# Design review of a minibinder against a bacterial ester cyclase

The target was a bacterial ester cyclase.

Target sequence: MSEQNKQIVRHYFEGLDAQKSPPAEWVTPEFILHIAGSPDMNLNAALEFSVGLVTAVPNLTHPIVELVAEGDKVSYRGRYEGTQSAPYLGAMGPSGVLSATGAGVFRIADGKVAELWIWPDTMTVLQQLGVLPQQG

Starting binder sequence: SFSFFFFFFLFLASAHNEEAARFALENYDEMKEDYKEFKRDLQKYQKKLRNEKDEEEREELRKKHAAVIEKFASKMARFQNEVADIQRRSQ

Folding the sequences together gives this model.
Amino acid sequence: MSEQNKQIVRHYFEGLDAQKSPPAEWVTPEFILHIAGSPDMNLNAALEFSVGLVTAVPNLTHPIVELVAEGDKVSYRGRYEGTQSAPYLGAMGPSGVLSATGAGVFRIADGKVAELWIWPDTMTVLQQLGVLPQQG
Amino acid sequence: SFSFFFFFFLFLASAHNEEAARFALENYDEMKEDYKEFKRDLQKYQKKLRNEKDEEEREELRKKHAAVIEKFASKMARFQNEVADIQRRSQ
């Protein structure tokens, strides 16, 4: 159960990187994405959000640092890595590098991802993409 | 269904002066057609990926799905870069 659920999460991130959006074949039809500080997104909204990031960071990847599974939940620690080549929300970052961390929780149902809660390091991401000022 | 107005609003929000906003509005119909093509192609490959069992075919479909995203994202990136250029020329 827990090793199978970790493998489902690995498939999710592999698909995300390979397809440039949440992989429809690894999520349930009622998939909901929760990003801290943002309205909840169904699969279609999550796909549109992903396009916004890929527009700015076309080589974006999501390396996994650590997975911990219990019951129908998988906690992850991960990274966002890439190079910015177009504006994000009208802004360009000072170095063009995106390298930040994030964490979250997956809920697994029927062998697929049913829900995903993400807590990205939003301050770092927006500073690196030039949306927020770099401090210090 | 996908919302074209969400994408157009994001690009219009990046236009901080009248000339840049006019450029965005003048390109509305082209962006709408690009979005329709993107939506159609994306749904096609999502459906194929849900149904395909052969790993070699799945990998090829994943590449095609990524190409649909990259094509639309590249068009949006060029548009955003043009808006930024107009704003620099205006001040």

All structures and binding outcomes described here were computational predictions, and none was measured.

## Phe2Met and Gln46Val

The binder's Phe2, in the opening loop, grazed the target's Glu48, while Gln46 on helix 2 rested against the target's Ala24. Replacing them with methionine and valine was predicted to diminish binding. The mutant could not be placed reliably on the target, so neither change could be singled out. The starting design remained the incumbent.

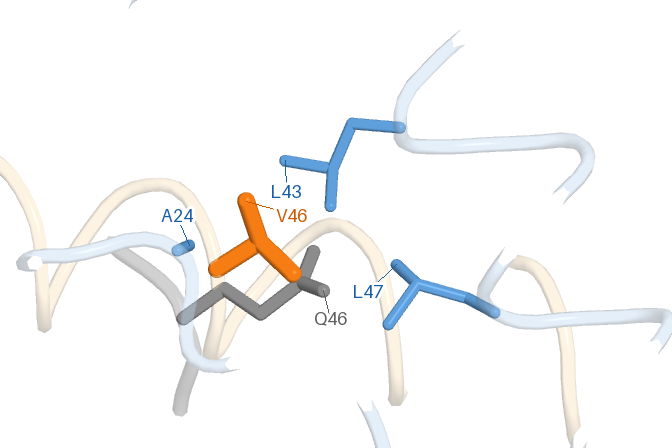
Gln46Val is shown with the old side chain in gray, the new one in orange and the target's Ala24, Leu43 and Leu47 in blue. In every panel, a dashed line is a polar contact in that particular model; some don't hold up in repeat predictions, and the text doesn't count them.

## Phe2Arg and Ala73Leu

This mutant put arginine in place of Phe2, at the edge of the target's Glu48, and leucine in place of Ala73, which packed from helix 3 against the target's Val54 and Thr55. It came out far behind in the prediction and was dropped. No dependable pose emerged. Leucine may have been too large for the space alanine filled, though the arginine could also have contributed.

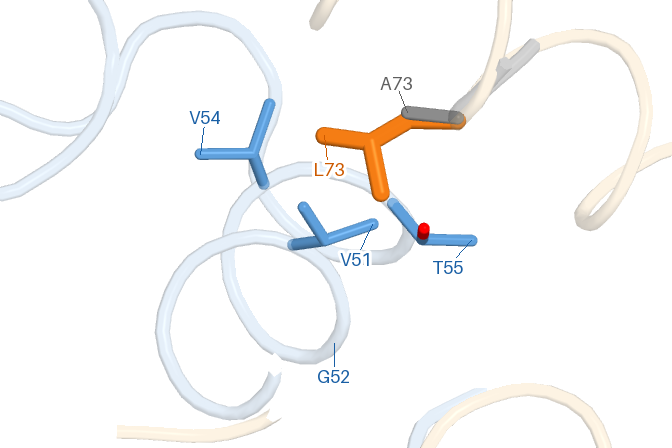
Ala73Leu is laid onto the earlier design's pose, beside the target's Val51, Gly52, Val54 and Thr55.

## Ala77Asn and Asn81Asp

On helix 3, Ala77 lightly touched the target's Thr55 and Ala86, and Asn81 brushed the target loop at Ser85, Ala86 and Pro87. With asparagine at 77 and aspartate at 81, the binder was predicted to bind far worse, and the incumbent stayed. Its placement was too uncertain for contacts to explain the loss.

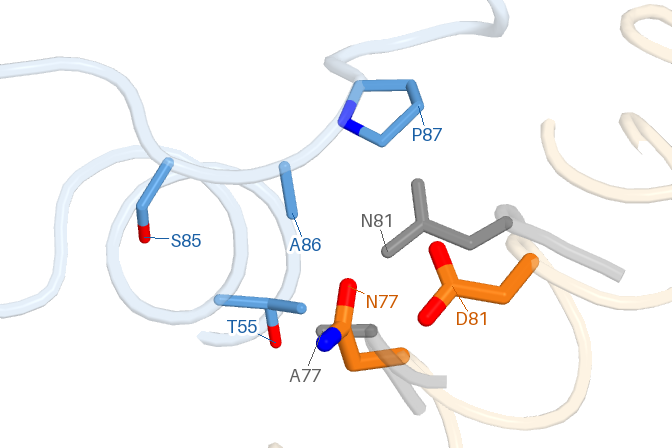
Ala77Asn and Asn81Asp are shown near the target's Thr55, Ser85, Ala86 and Pro87.

## Phe2Leu

Phe2, with its slight contact to the target's Glu48, was changed alone to leucine. Predicted binding was essentially unchanged. Leu2 packed against Glu48, and the binder's Asn81 settled against the target's Ala86, but these added contacts brought no evident benefit. The change was not kept.

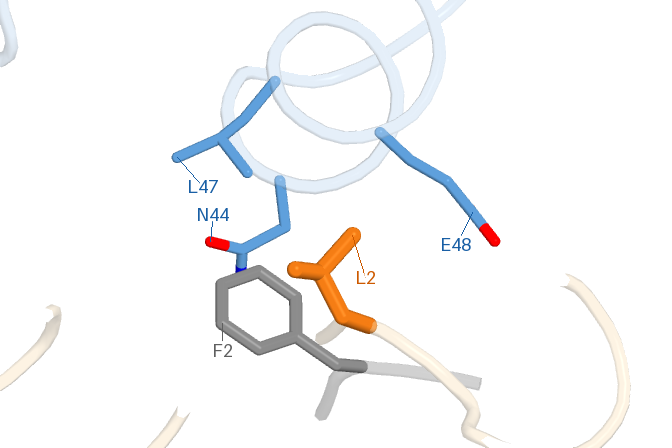
Phe2Leu is shown with the target's Asn44, Leu47 and Glu48.

## Ile69Phe and Asn81Trp

Ile69 on helix 3 lay against the target's Lys20 and Val51, and Asn81 skimmed the target loop from Ser85 to Pro87. Making both aromatic put the mutant behind in the prediction, and it was set aside. It had no trustworthy pose. Either ring might have crowded the interface, but their effects could not be separated.

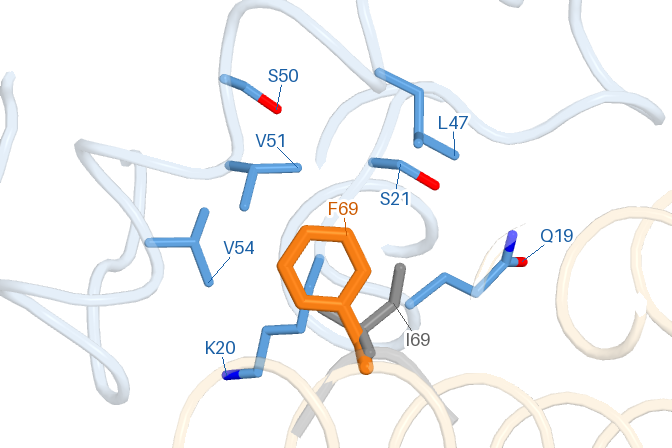
Ile69Phe is shown among target residues including Lys20, Leu47, Val51 and Val54.

## Phe7Tyr and Ala73Asp

Phe7 on helix 1, which packed against the target's Glu48 and Val51, became tyrosine. Ala73, against the target's Val54 and Thr55, became aspartate. The pair was predicted to diminish binding greatly and was discarded. No reliable complex was obtained. Both changes added polarity beside target valines, where shedding water would probably be costly. Since leucine and aspartate each exceeded alanine in size, tight space at 73 was also plausible.

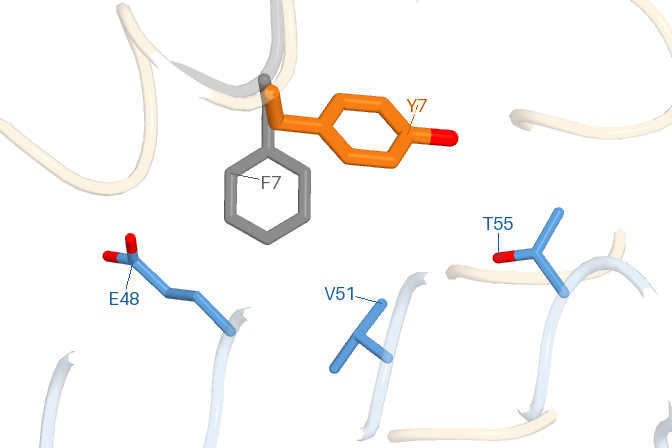
Phe7Tyr is overlaid on the earlier design's pose, with the target's Glu48, Val51 and Thr55.

## His65Lys and Ile69Val

His65 on helix 3 packed against the target's Gln19 and hydrogen-bonded to its backbone. One turn along, Ile69 touched the target's Lys20 and Val51. The mutant with lysine and valine was predicted to bind better and became the incumbent.

Lys65 still packed against Gln19 and formed hydrogen bonds to the target's Gln19, Ser21 and the backbone of Pro22. Val69 retained only the Lys20 contact. Elsewhere, the binder's Met76 met the target's Thr55, while its Arg58 lost a salt bridge to the target's Glu25. A long, flexible hydrogen-bond donor seemed well suited to this loop, although the gain belonged to the pair.

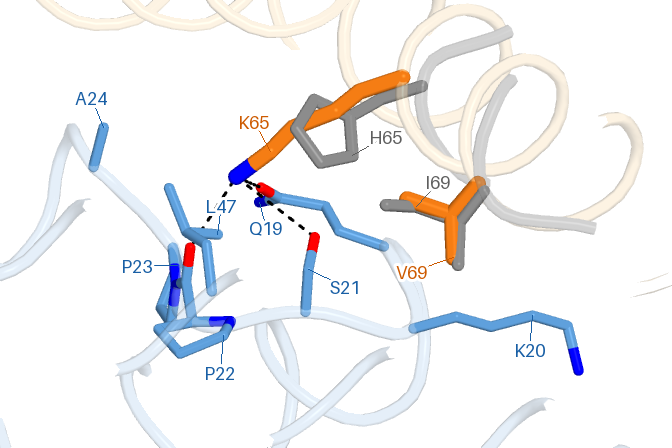
His65Lys and Ile69Val are shown beside the target's Gln19 through Ala24 and Leu47.

## Lys65Tyr

Tyrosine replaced the new Lys65, which had bonded to the target's Gln19, Ser21 and Pro22. This mutant came out far behind in the prediction, so lysine stayed. Tyr65 preserved the packing on Gln19 and a hydrogen bond to Ser21 but lost the bonds to Gln19 and the Pro22 backbone. A rigid ring with one hydroxyl probably could not reach the several acceptors available to lysine's charged amine.

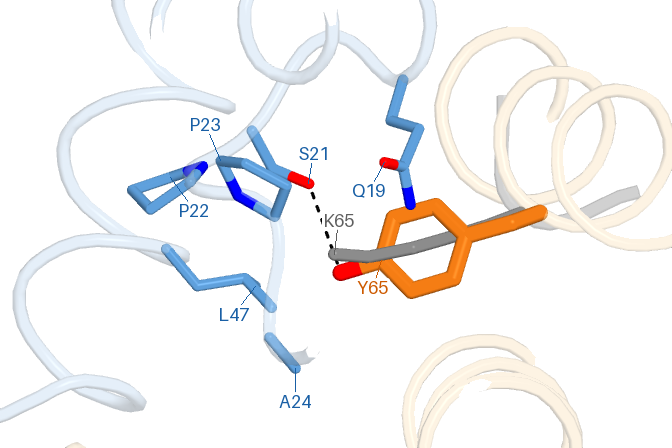
Lys65Tyr is shown with target residues including Gln19, Ser21 and Pro22.

## Ala21Arg

Ala21 on helix 2 had no consistent contact with the target. Changing it to arginine was predicted to boost binding greatly, and this mutant took over as the incumbent.

Arg21 made no lasting contact either. Elsewhere, the binder's Phe7, Leu10 and Phe38 gained packing on the target's Val51, Leu89 and Glu48, respectively. The binder's Tyr35 stopped packing on Glu48, and its Arg50 lost both a hydrogen bond to the target's Val27 backbone and an unfavorable proximity to the target's Lys112. The effect was presumably indirect, perhaps through the arrangement of the helices, but the contacts did not establish a cause.

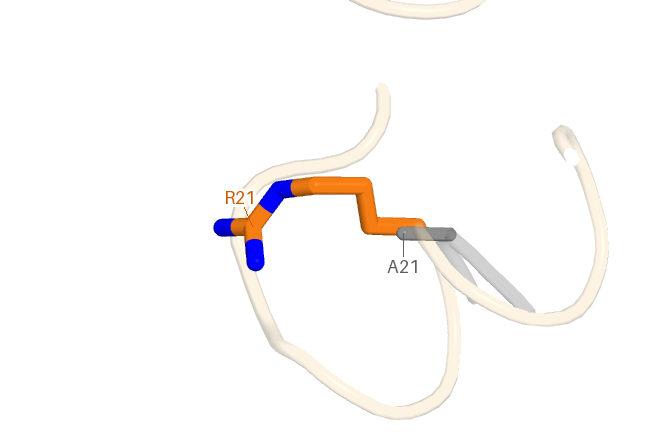
Ala21Arg is shown with no target residue near enough to draw.

## Asn81Asp

Asn81, at the fringe of the target's Ser85, Ala86 and Pro87, was now changed alone to aspartate. The mutant was predicted to bind worse and was not retained. Asp81 had no stable contact, although the binder's Val69 picked up the target's Val54. This uncharged loop may have favored a neutral amide over a carboxylate, but such faint contacts explained little.

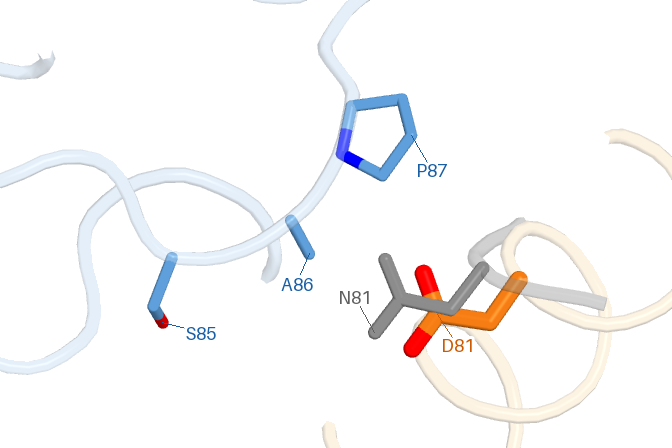
Asn81Asp is shown beside the target's Ser85, Ala86 and Pro87.

## Arg50Phe and Ala84Phe

In the incumbent, Arg50 on helix 2 only grazed the target's Ala24 and Pro29, and Ala84 on helix 3 just reached the target's Pro87. With phenylalanine at both positions, the mutant came out ahead in the prediction, and both changes were carried forward.

Phe50 packed against the target's Pro29, and Phe84 covered its Pro87, Ala91 and Met92. The binder's Ser14 replaced Leu10 against the target's Leu89, while its Tyr35 and Leu49 regained packing on the target's Glu48 and Gln19. The rings probably buried nonpolar surface that had been underused, though neither was tested alone.

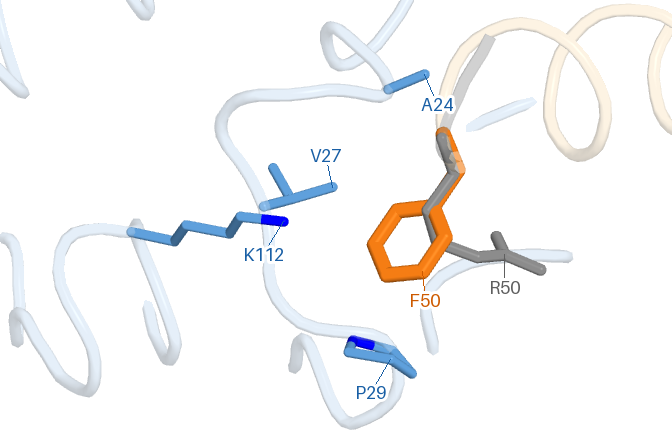
Arg50Phe is shown with the target's Ala24, Val27, Pro29 and Lys112.

## Phe38Met and Ala66Phe

Phe38 on helix 2 lay against the target's Glu48 and Val51, and Ala66 on helix 3 against its Gln19. Methionine at 38 with phenylalanine at 66 was predicted to diminish binding, leaving the incumbent in place.

Met38 held only Val51, and Phe66 packed on the target's Lys20 instead of Gln19. The binder's Ser14, Leu49 and Glu70 lost packing, despite new contacts from its Gln43, Gln46 and Asn81. Either losing the ring at 38 or adding bulk at 66 could have disturbed the fit.

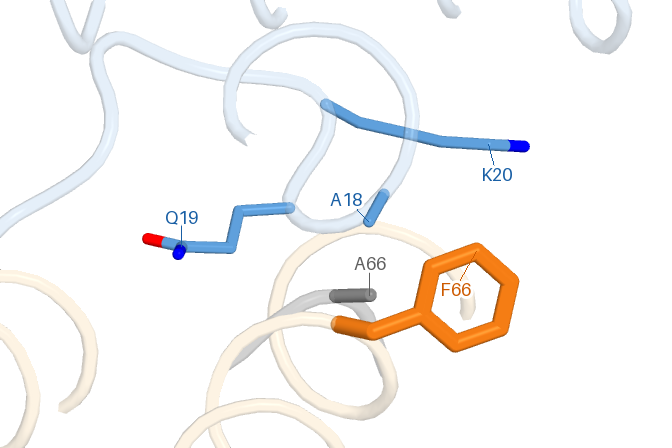
Ala66Phe is shown next to the target's Ala18, Gln19 and Lys20.

## Lys65Tyr with Arg21, Phe50 and Phe84 present

Lys65, still bonded to the target's Gln19, Ser21 and Pro22, was changed to tyrosine in this newer background. The mutant was predicted to bind far worse and was dropped. As before, Tyr65 kept only the Gln19 packing and the Ser21 hydrogen bond. The binder's Lys39 gained a salt bridge to the target's Glu48, but its Phe38 and Ser14 lost their packing. The repeated result supported the inference that lysine's hydrogen bonds mattered.

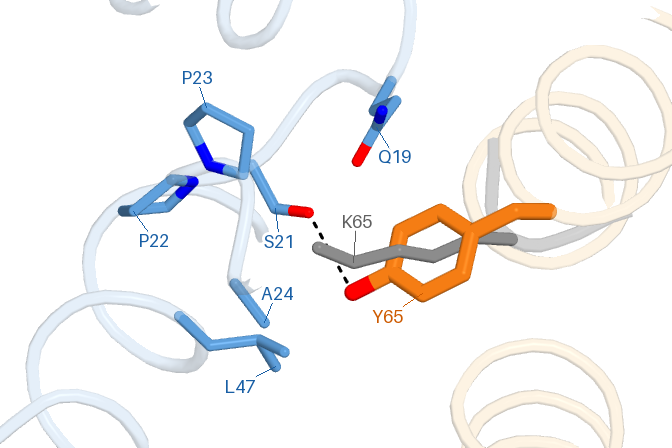
Lys65Tyr is shown against target residues including Gln19, Ser21, Pro22 and Ala24.

## Glu70Asp

Glu70 on helix 3 packed against the target's Lys20 and formed a salt bridge with it. Shortening it to aspartate left the mutant level in the prediction, and glutamate was retained. Asp70 preserved both interactions, probably because the flexible lysine could meet either acid.

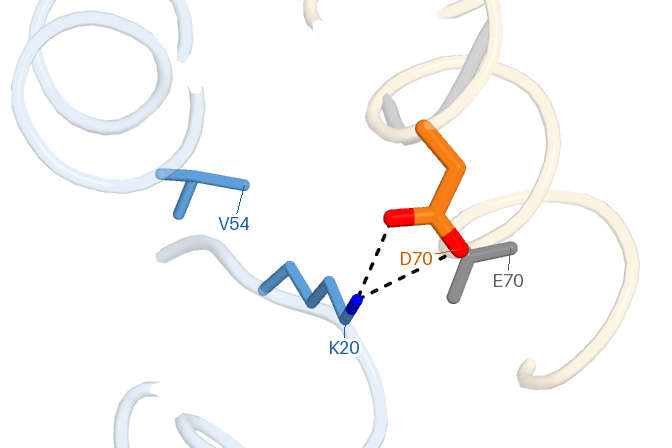
Glu70Asp is shown with the target's Lys20 and Val54.

## Lys65Ser and Asn81Arg

Serine replaced Lys65, the partner of the target's Gln19, Ser21 and Pro22, and arginine replaced Asn81, which brushed its Ser85 to Pro87. This combination came out behind in the prediction and was not adopted.

Ser65 packed on Gln19 but made none of lysine's hydrogen bonds. Arg81 bonded to the target's Ser85 backbone and packed on Ala86, while several helix 2 contacts shifted. Serine was probably too short, consistent with a need for reach at 65, though the arginine's share remained unknown.

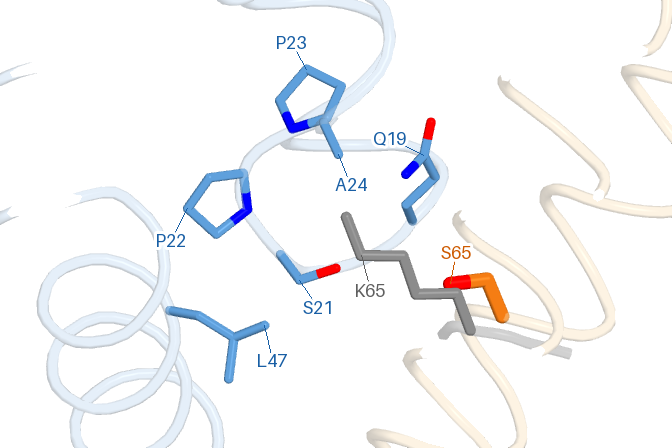
Lys65Ser is shown near target residues including Gln19, Ser21 and Pro22.

## Phe2Leu and Phe8Leu

By this stage, Phe2 packed against the target's Met41, Ala45 and Phe49, whereas Phe8 on helix 1 had no persistent target contact. Changing both to leucine made no appreciable difference to predicted binding, so the incumbent stood. Neither leucine engaged the target steadily, and the binder's Tyr35 and Leu49 lost some packing. Its Phe6 moved against the target's Phe49, possibly compensating.

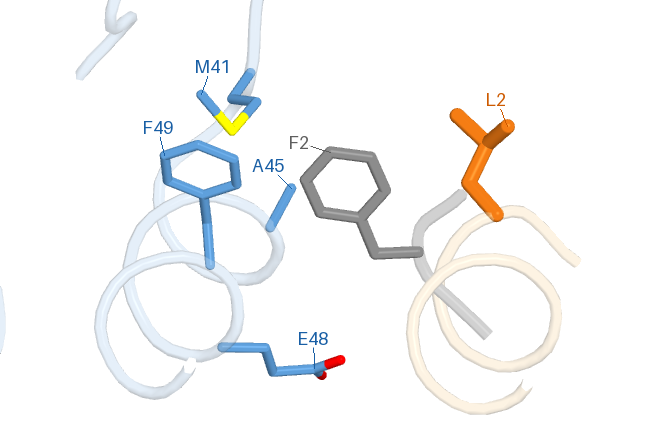
Phe2Leu is shown with the target's Met41, Ala45, Glu48 and Phe49.

## Arg62Leu and Gln80Trp

On helix 3, Arg62 packed against the target's Gln19 and formed a salt bridge with its Glu25, while Gln80 rested on the target's Pro87. With leucine and tryptophan there, the mutant was predicted to bind far worse and was discarded.

Leu62 kept the Gln19 packing but lost the salt bridge, and Trp80 reached nothing beyond Pro87. The binder's Phe7 and Phe50 gained contacts, while its Ser14, Tyr35 and Leu49 lost some. The missing charge pair was a plausible cause, but tryptophan's bulk could not be excluded.

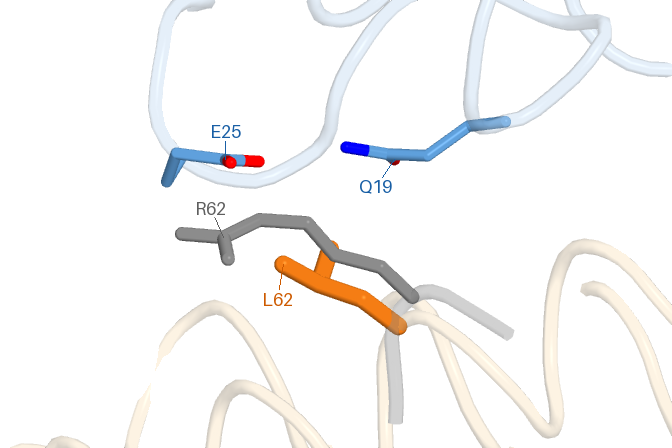
Arg62Leu is shown with the target's Gln19 and Glu25.

## The final design and what the predictions favored

The best design carried Ala21Arg, Arg50Phe, His65Lys, Ile69Val and Ala84Phe. It was predicted to bind far better than the starting design, with a confidently modelled interface.

Final binder sequence: SFSFFFFFFLFLASAHNEEARRFALENYDEMKEDYKEFKRDLQKYQKKLFNEKDEEEREELRKKKAAVVEKFASKMARFQNEVFDIQRRSQ

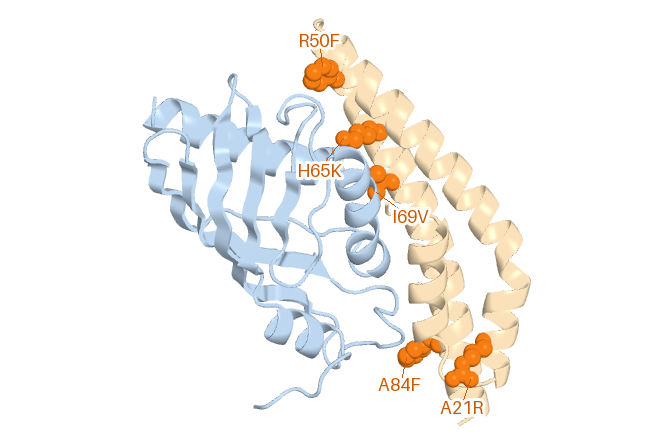
The final complex is shown with the target in pale blue, the binder in pale orange and the side chains that differ from the start as orange spheres.

The predictions favored polar and charged partners for the target stretch from Gln19 to Glu25. The clearest preference was for the binder's Lys65, a long donor reaching the target's Gln19, Ser21 and Pro22 backbone. The binder's Arg58 and Arg62 paired with the target's Glu25, and either acid at binder position 70 served the target's Lys20.

The target helix from Leu47 to Thr55 was met mainly by nonpolar side chains: the binder's Phe7, Phe38, Leu42, Val69, Phe72, Ala73 and Met76, with Tyr35 hydrogen-bonding to the target's Glu48. At the edges, phenylalanines at binder positions 50 and 84 were favored as a pair, covering the target's Pro29 and its Pro87, Ala91 and Met92. Arginine at binder position 21 was strongly favored despite lying outside the interface, while position 2 tolerated leucine.

The predictions argued directly against tyrosine at binder position 65 and aspartate at 81. From paired changes only, they also cautioned against shortening Lys65, removing Arg62's charge, enlarging Ala66 or Ala73, placing a ring at 69, and adding polar groups against the target's Val51 and Val54.